Biochemist: What are the two sequences?

Structural biologist: The target is the bacterial large ribosomal subunit protein uL23: MNAYDVIKRPVITEKNTFLMDQGQYTFEVDPKSTKHDVKAAVEEIFKVNVLAVNTINVPSKVKLKRRRGGRPIVGRTSSWKKAIVKLAPGQRIEIFEGV

The starting antibody Fv, numbered sequentially along each chain, is: VH: QVQLQQSGADLVRPGASVKLSCTASGFSFINSIIHWVKQRPEQGLEWIGRIWIISSDTKYAPKFQDKATLTADTSSNTAYLQLSSLTSEDTAVYYCGRQGYRPSWGQGTTLTVSS VL: DIVMTQSQKLMSTSVGDRVSITCKASQIVYDFLAWYQQKPGQSPKPLIYLASNRQTGVPDRFTGSGSGTDFTLTINNVQSDDLADYFCLQGFLGVFTFGAGTKLELK

Folding the sequences together gives this model.
Amino acid sequence: MNAYDVIKRPVITEKNTFLMDQGQYTFEVDPKSTKHDVKAAVEEIFKVNVLAVNTINVPSKVKLKRRRGGRPIVGRTSSWKKAIVKLAPGQRIEIFEGV
Amino acid sequence: QVQLQQSGADLVRPGASVKLSCTASGFSFINSIIHWVKQRPEQGLEWIGRIWIISSDTKYAPKFQDKATLTADTSSNTAYLQLSSLTSEDTAVYYCGRQGYRPSWGQGTTLTVSS
Amino acid sequence: DIVMTQSQKLMSTSVGDRVSITCKASQIVYDFLAWYQQKPGQSPKPLIYLASNRQTGVPDRFTGSGSGTDFTLTINNVQSDDLADYFCLQGFLGVFTFGAGTKLELK
């Protein structure tokens, strides 16, 4: 699997800023990727050493959407796979969070 | 609440050095990444570099590698941009900015390099 | 050395219109793309981060879309207050580059 097909985008939240300071980075990844695929992709793309990868399948959720004159209609969020990577000490990934 | 207060306008001679300041309040300075940006009217915005305050780790755009030096003083919550060997090309407005979940920009410092 | 191209230097529009400002990267930058608004005499104001997320306080008529190399800032229901320059910024791999900007004017 191509490295750029494995890593889809970084996940940035208020908690992720704290985790990145501690060497932990969160990505949305291809649902078919393994921990080894993620490790290899992150190391190839960002030129870092990955000590650990944890993956989490985030299931879809039912949501109500306002359509058709204000009556709600049922929709769903997409399911996706999250990967949390831990880098070797002293290493960083330059993730742009906004300036 | 989150604020980056930059030093006032400066007029300097060619060949000199200058040190521009950016003082932070309303957030954890030590856990911040501070960026510096140059703006000239006809050249647009140029990224100079950034500093991780906790480690003093710096990274520079290639154009500024020999021009700019980024430092910080955690006791005063102040980041600094030093520019050396000033020329007319260094005349610009300089901004500092905080990277993160809730980013903030300083108001800018106008530097004029004139003989 | 990632070049960010905003092909439209100047755009004229009317109040109430929909405007799309484009930005193209010379190589894949994934979602590491931000949009800024700058009015004369002011510092840049963050609008969109990570391609599609609105900063706090930015009206929902501003939307960011795209990924990889092709990005769009869409302004729905343009207001007179939206007169400004709009810049994209890429931040992939820690070397940041700005687009040259697009000036939006009302006519």

Biochemist: And the site?

Structural biologist: VH meets mainly the target's C-terminal stretch, R92 to V99. VL shares that stretch and reaches target Y4, R9 to I12, and the helical I45 and F46. All structures and binding effects here are computed, not measured.

Biochemist: The first step has two VL edits: Y to F at position 30 and G to D at position 91. What happens?

Structural biologist: Predicted affinity is much lower. In the parent, VL Y30 rests against target Y4, and VL G91 grazes target E94 and F96. The variant cannot be placed reliably. An aspartate might crowd that spot or repel E94, but neither edit can be blamed individually.

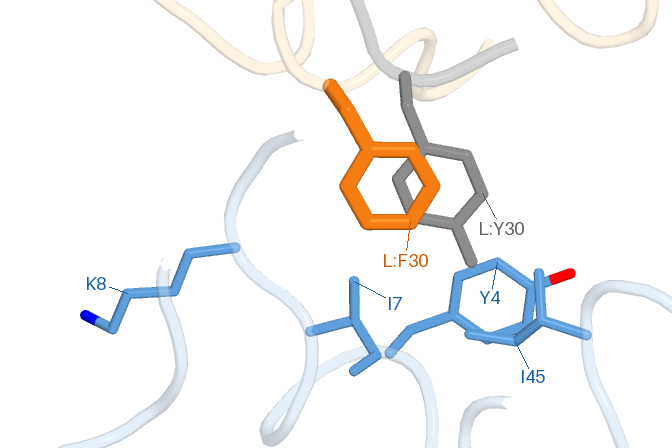
VL Y to F at position 30, near target Y4, I7 and I45, with the old side chain gray, the new one orange and target residues blue. In every panel, a dashed line is a polar contact in that particular model; the discussion ignores those that don't recur across predictions.

Biochemist: What about S to D at position 55, in VH CDR-H2?

Structural biologist: The modelled interaction gets stronger. Serine only brushes target R92, whereas aspartate forms a salt bridge with it. That arginine already pairs with VH D57 and apparently welcomes a second carboxylate. This becomes the parent.

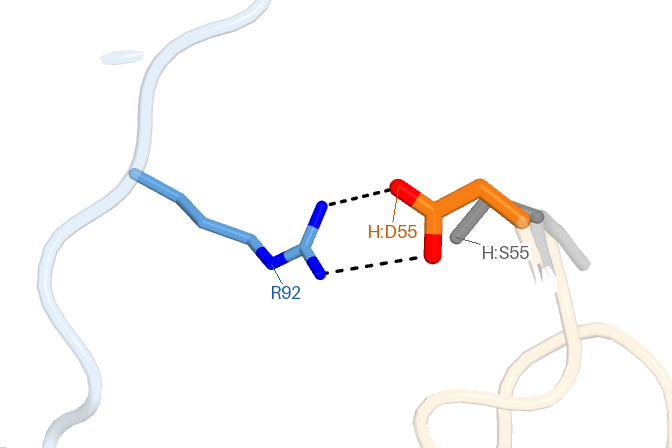
VH S to D at position 55, beside target R92.

Biochemist: And L to I at position 93, in VL CDR-L3?

Structural biologist: That is expected to hurt, so the parent stays. Leucine lies against target F46; isoleucine loses that contact and merely skims target I45. Branching closer to the backbone probably gives the wrong shape to reach the ring.

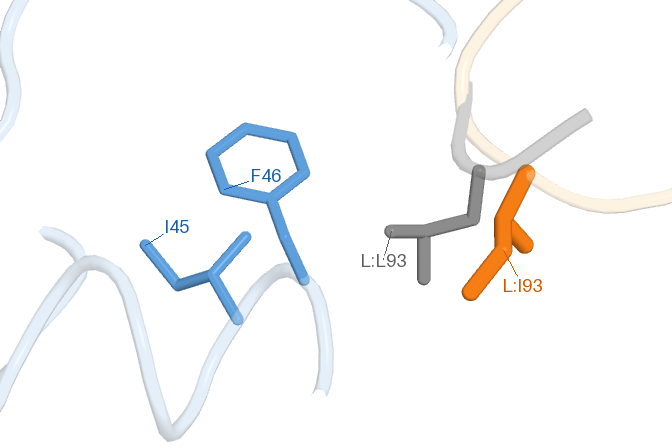
VL L to I at position 93, near target I45 and F46.

Biochemist: How does Q to Y at position 99, in VH CDR-H3, fare?

Structural biologist: It is expected to be a much weaker binder and is dropped. Glutamine hydrogen-bonds to the target's I95 backbone and touches its F96. Tyrosine meets target E97 and V99 instead, the pose shifts, and VH H35 and P103 lose target V99. The ring seems unable to replace a slender backbone-binding amide.

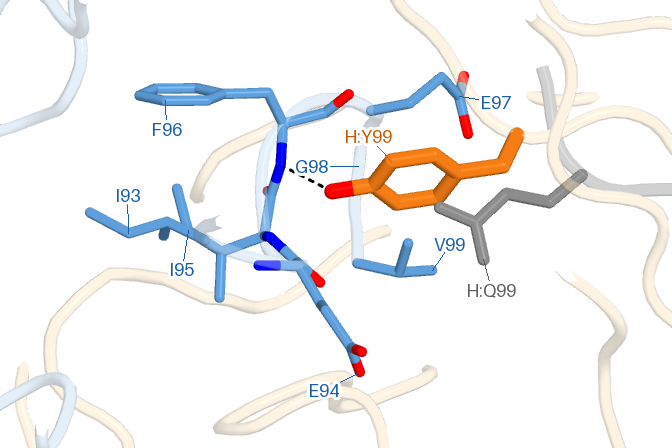
VH Q to Y at position 99, among target residues I93 to V99.

Biochemist: Suppose VH takes D to Y at position 57, and VL takes F to L at position 32?

Structural biologist: Predicted affinity is lower, and neither is kept. VH Y57 touches target R92 but cannot form the salt bridge. VL L32, in CDR-L1, retains target P10 and I95 but loses target F46 and F96. CDR-H3 also loses two hydrogen bonds to the target backbone. Either edit could be responsible.

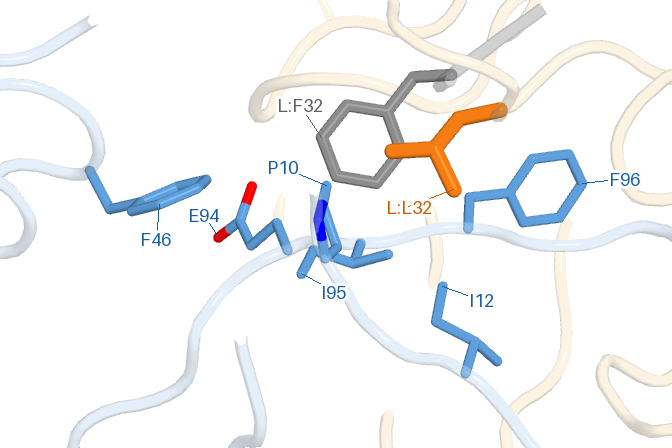
VL F to L at position 32, near target P10, F46, I95 and F96.

Biochemist: What about Q to F at position 99 with Y to N at position 101, both in VH?

Structural biologist: The modelled interaction gets weaker, so the parent stands. VH F99 gives up the bond to target I95 and sits against target G98, while VH N101 loses the tyrosine's faint contacts. The pose moves again, consistent with position 99 disliking rings, though the second edit may contribute.

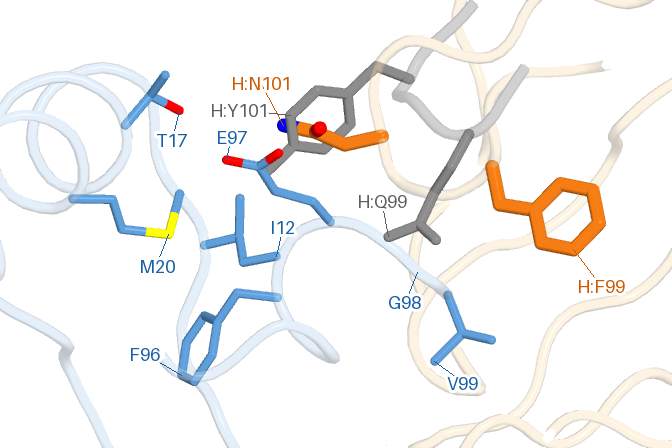
VH Q to F at position 99 and Y to N at position 101, near target I12 and F96 to V99.

Biochemist: And P to R at position 103, in the same VH loop?

Structural biologist: It is expected to hurt and is set aside. Arginine keeps proline's contacts with target G98 and V99, adding backbone hydrogen bonds and a salt bridge to target E97. But VH G100 loses its backbone bond to target G98, and VL F32 loses target I95. Proline may hold a loop shape worth more than the additions.

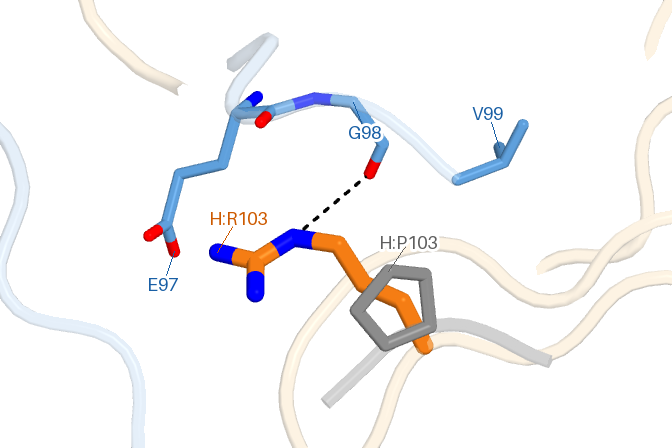
VH P to R at position 103, beside target E97, G98 and V99.

Biochemist: Next is R to Y at position 98 in VH, with Y to F at position 49 in the VL framework.

Structural biologist: Predicted affinity is lower; both are discarded. VH position 98 stays at the fringe of target V99, and VL F49 touches target E97 as tyrosine does. Those contacts explain little, although the bond between VH G100 and target G98 disappears again.

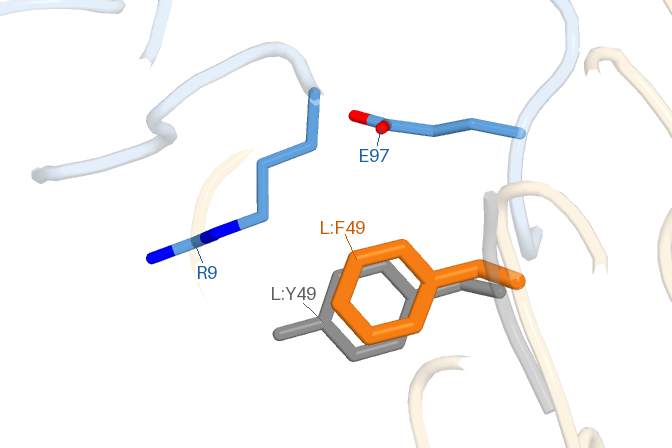
VL Y to F at position 49, near target R9 and E97.

Biochemist: What does Y to L at position 30, in VL CDR-L1, do?

Structural biologist: It is expected to be a stronger binder and becomes the parent. Tyrosine contacts target Y4 and I45; leucine keeps both and adds target I7. A compact aliphatic side chain seems to settle better into this hydrophobic patch.

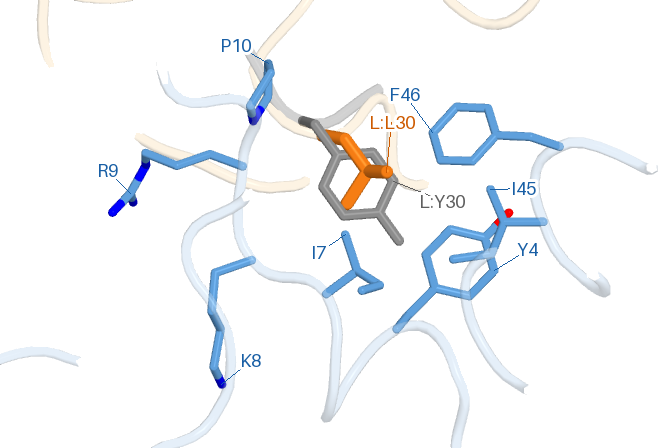
VL Y to L at position 30, near target Y4, I7, I45 and F46.

Biochemist: And W to Y at position 52, in VH CDR-H2?

Structural biologist: Predicted affinity is about the same, so tryptophan stays. Both rings lie against target R92 and E94, suggesting either supplies enough flat surface. A new salt bridge from VH K59 to target E94 brings no evident gain.

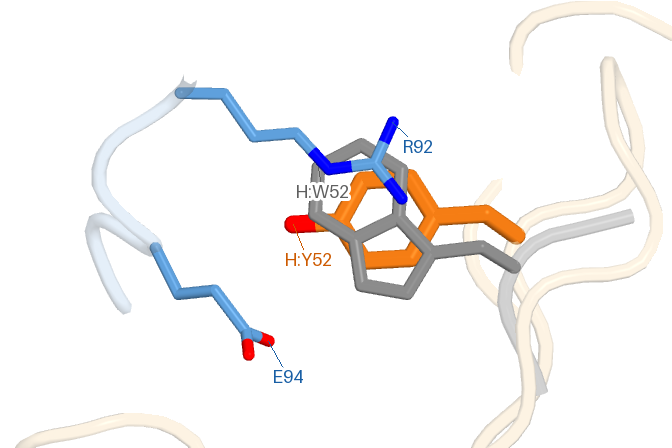
VH W to Y at position 52, beside target R92 and E94.

Biochemist: How about a charge reversal, R to E at position 98 in VH?

Structural biologist: The modelled interaction is essentially unchanged, and the parent remains. Both side chains only skirt target G98 and V99, so charge here probably matters little.

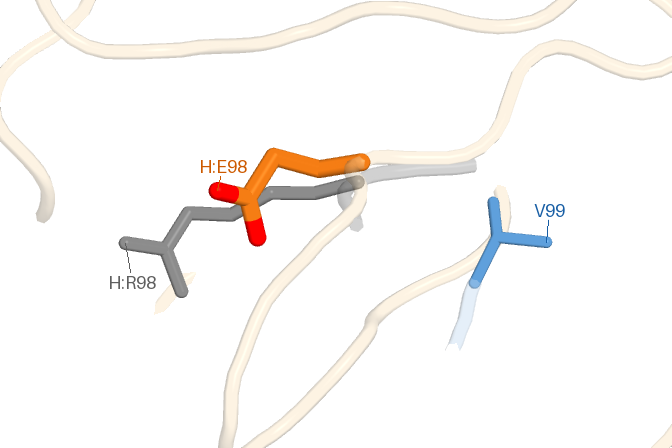
VH R to E at position 98, near target V99.

Biochemist: Then D to S at position 55 in VH, with L to S at position 50 in VL?

Structural biologist: The pair is expected to hurt and is not kept. VH S55 surrenders the salt bridge to target R92, undoing an earlier gain. VL S50, in CDR-L2, trades packing against target I12 for a backbone bond to target E97. The lost bridge likely contributes; the VL edit's share is unclear.

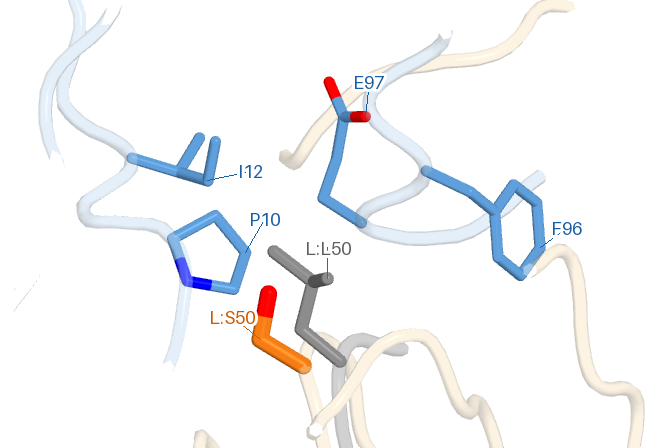
VL L to S at position 50, near target P10, I12 and E97.

Biochemist: What about A to L at position 34 and Y to R at position 49, both in VL?

Structural biologist: The modelled interaction gets much weaker, and both are dropped. VL L34 touches target F96, as alanine does, but VL F32 loses that ring, perhaps through crowding. VL R49 hardly reaches target E97 despite its opposite charge, giving up the tyrosine's packing. Their effects cannot be separated.

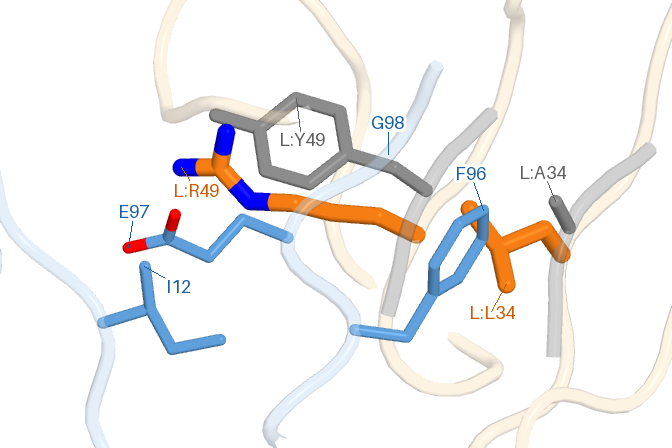
VL A to L at position 34 and Y to R at position 49, near target F96 and E97.

Biochemist: And V to I at position 29 with F to Y at position 96, again in VL?

Structural biologist: Predicted affinity is higher, and both enter the parent. Neither residue at VL position 29 makes lasting target contact. VL Y96, in CDR-L3, still packs against the target's F96 and adds a hydrogen bond to target E94, which VH W52 now also bonds. The hydroxyl is a plausible cause, but an indirect effect of isoleucine remains possible.

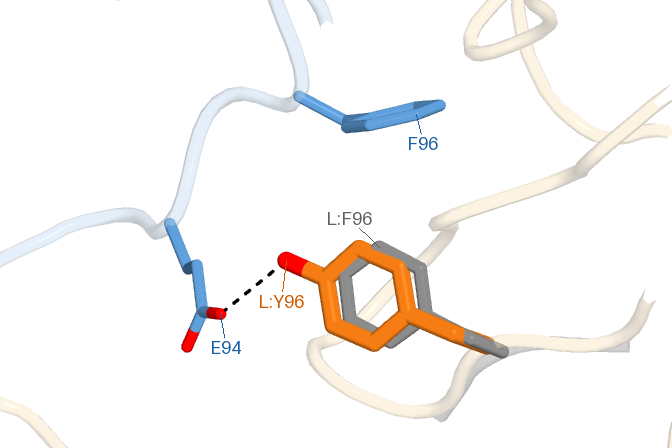
VL F to Y at position 96, beside target E94 and F96.

Biochemist: What of S to G at position 56, in VH CDR-H2?

Structural biologist: It is expected to make no real difference, so serine stays. Neither residue engages the target consistently.

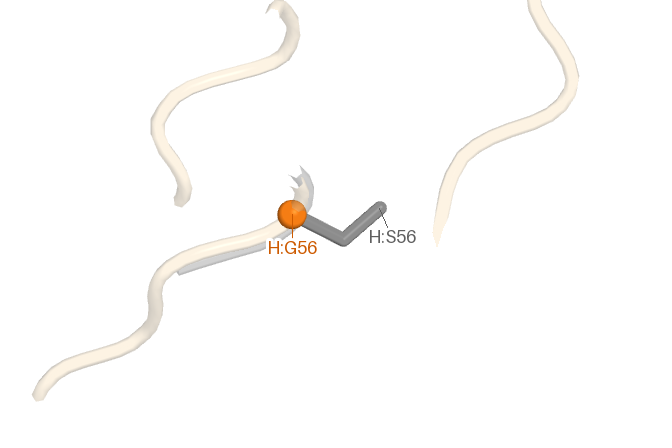
VH S to G at position 56, with no target residue close enough to draw.

Biochemist: And D to G at position 31, in VL CDR-L1?

Structural biologist: Predicted affinity holds roughly level, and the parent is retained. Glycine loses the salt bridge to target R9, and VL L30 slips off target F46. The contacts do not explain the tolerance; perhaps water competes well for that charge pair.

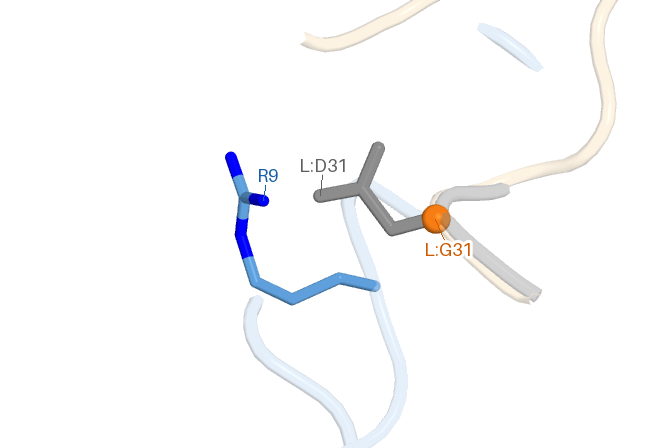
VL D to G at position 31, beside target R9.

Biochemist: How about I to V at position 54 in VH, with L to I at position 30 in VL?

Structural biologist: The modelled interaction stays about as strong, and neither is adopted. VH position 54 grazes target R92 either way. VL I30 keeps target Y4 but loses target I7, I45 and F46, so leucine's broader contact may not be essential.

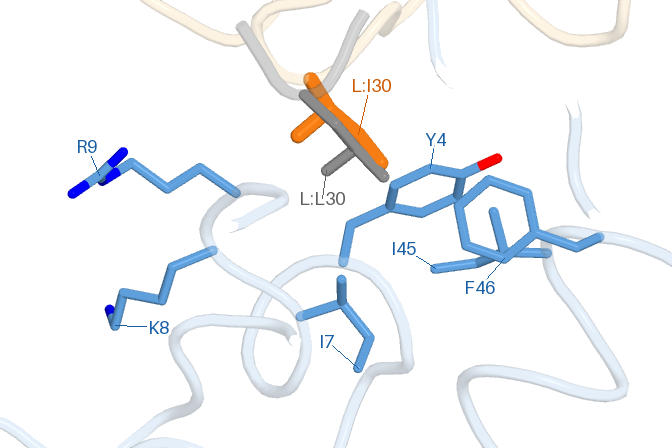
VL L to I at position 30, near target Y4, I7, I45 and F46.

Biochemist: Which design is best overall?

Structural biologist: The one combining S to D at position 55 in VH with three VL edits: V to I at position 29, Y to L at position 30 and F to Y at position 96. Its interface is confidently modelled, and its predicted affinity is much higher than the starting design's: VH: QVQLQQSGADLVRPGASVKLSCTASGFSFINSIIHWVKQRPEQGLEWIGRIWIIDSDTKYAPKFQDKATLTADTSSNTAYLQLSSLTSEDTAVYYCGRQGYRPSWGQGTTLTVSS VL: DIVMTQSQKLMSTSVGDRVSITCKASQIILDFLAWYQQKPGQSPKPLIYLASNRQTGVPDRFTGSGSGTDFTLTINNVQSDDLADYFCLQGFLGVYTFGAGTKLELK

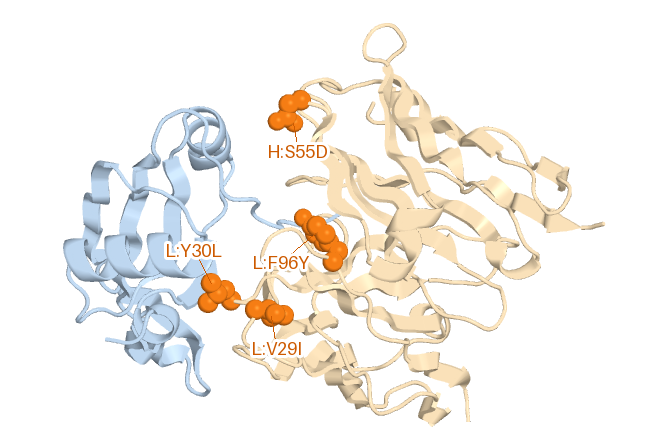
The whole final complex, with the target pale blue, the binder pale orange and side chains that differ from the start as orange spheres.

Biochemist: So what does this target want from a binder?

Structural biologist: The predictions favor acids at VH 55 and probably 57 for target R92, with an aromatic at VH 52 alongside. Target E94 suits VH R50 and, apparently, a tyrosine at VL 96. The target's tail is best served by VH Q99, G100 and P103, which preserve its backbone hydrogen bonds and packing.

On the hydrophobic side, they favor an aliphatic residue at VL 30 and leucine at VL 93. Less certainly, they favor keeping VL F32, A34 and G91 around target F96. VH 56 and VL 31 tolerate glycine, and VH 98 tolerates charge reversal. Avoid rings at VH 99, isoleucine at VL 93, and new salt bridges that cost the tail its existing backbone pairing.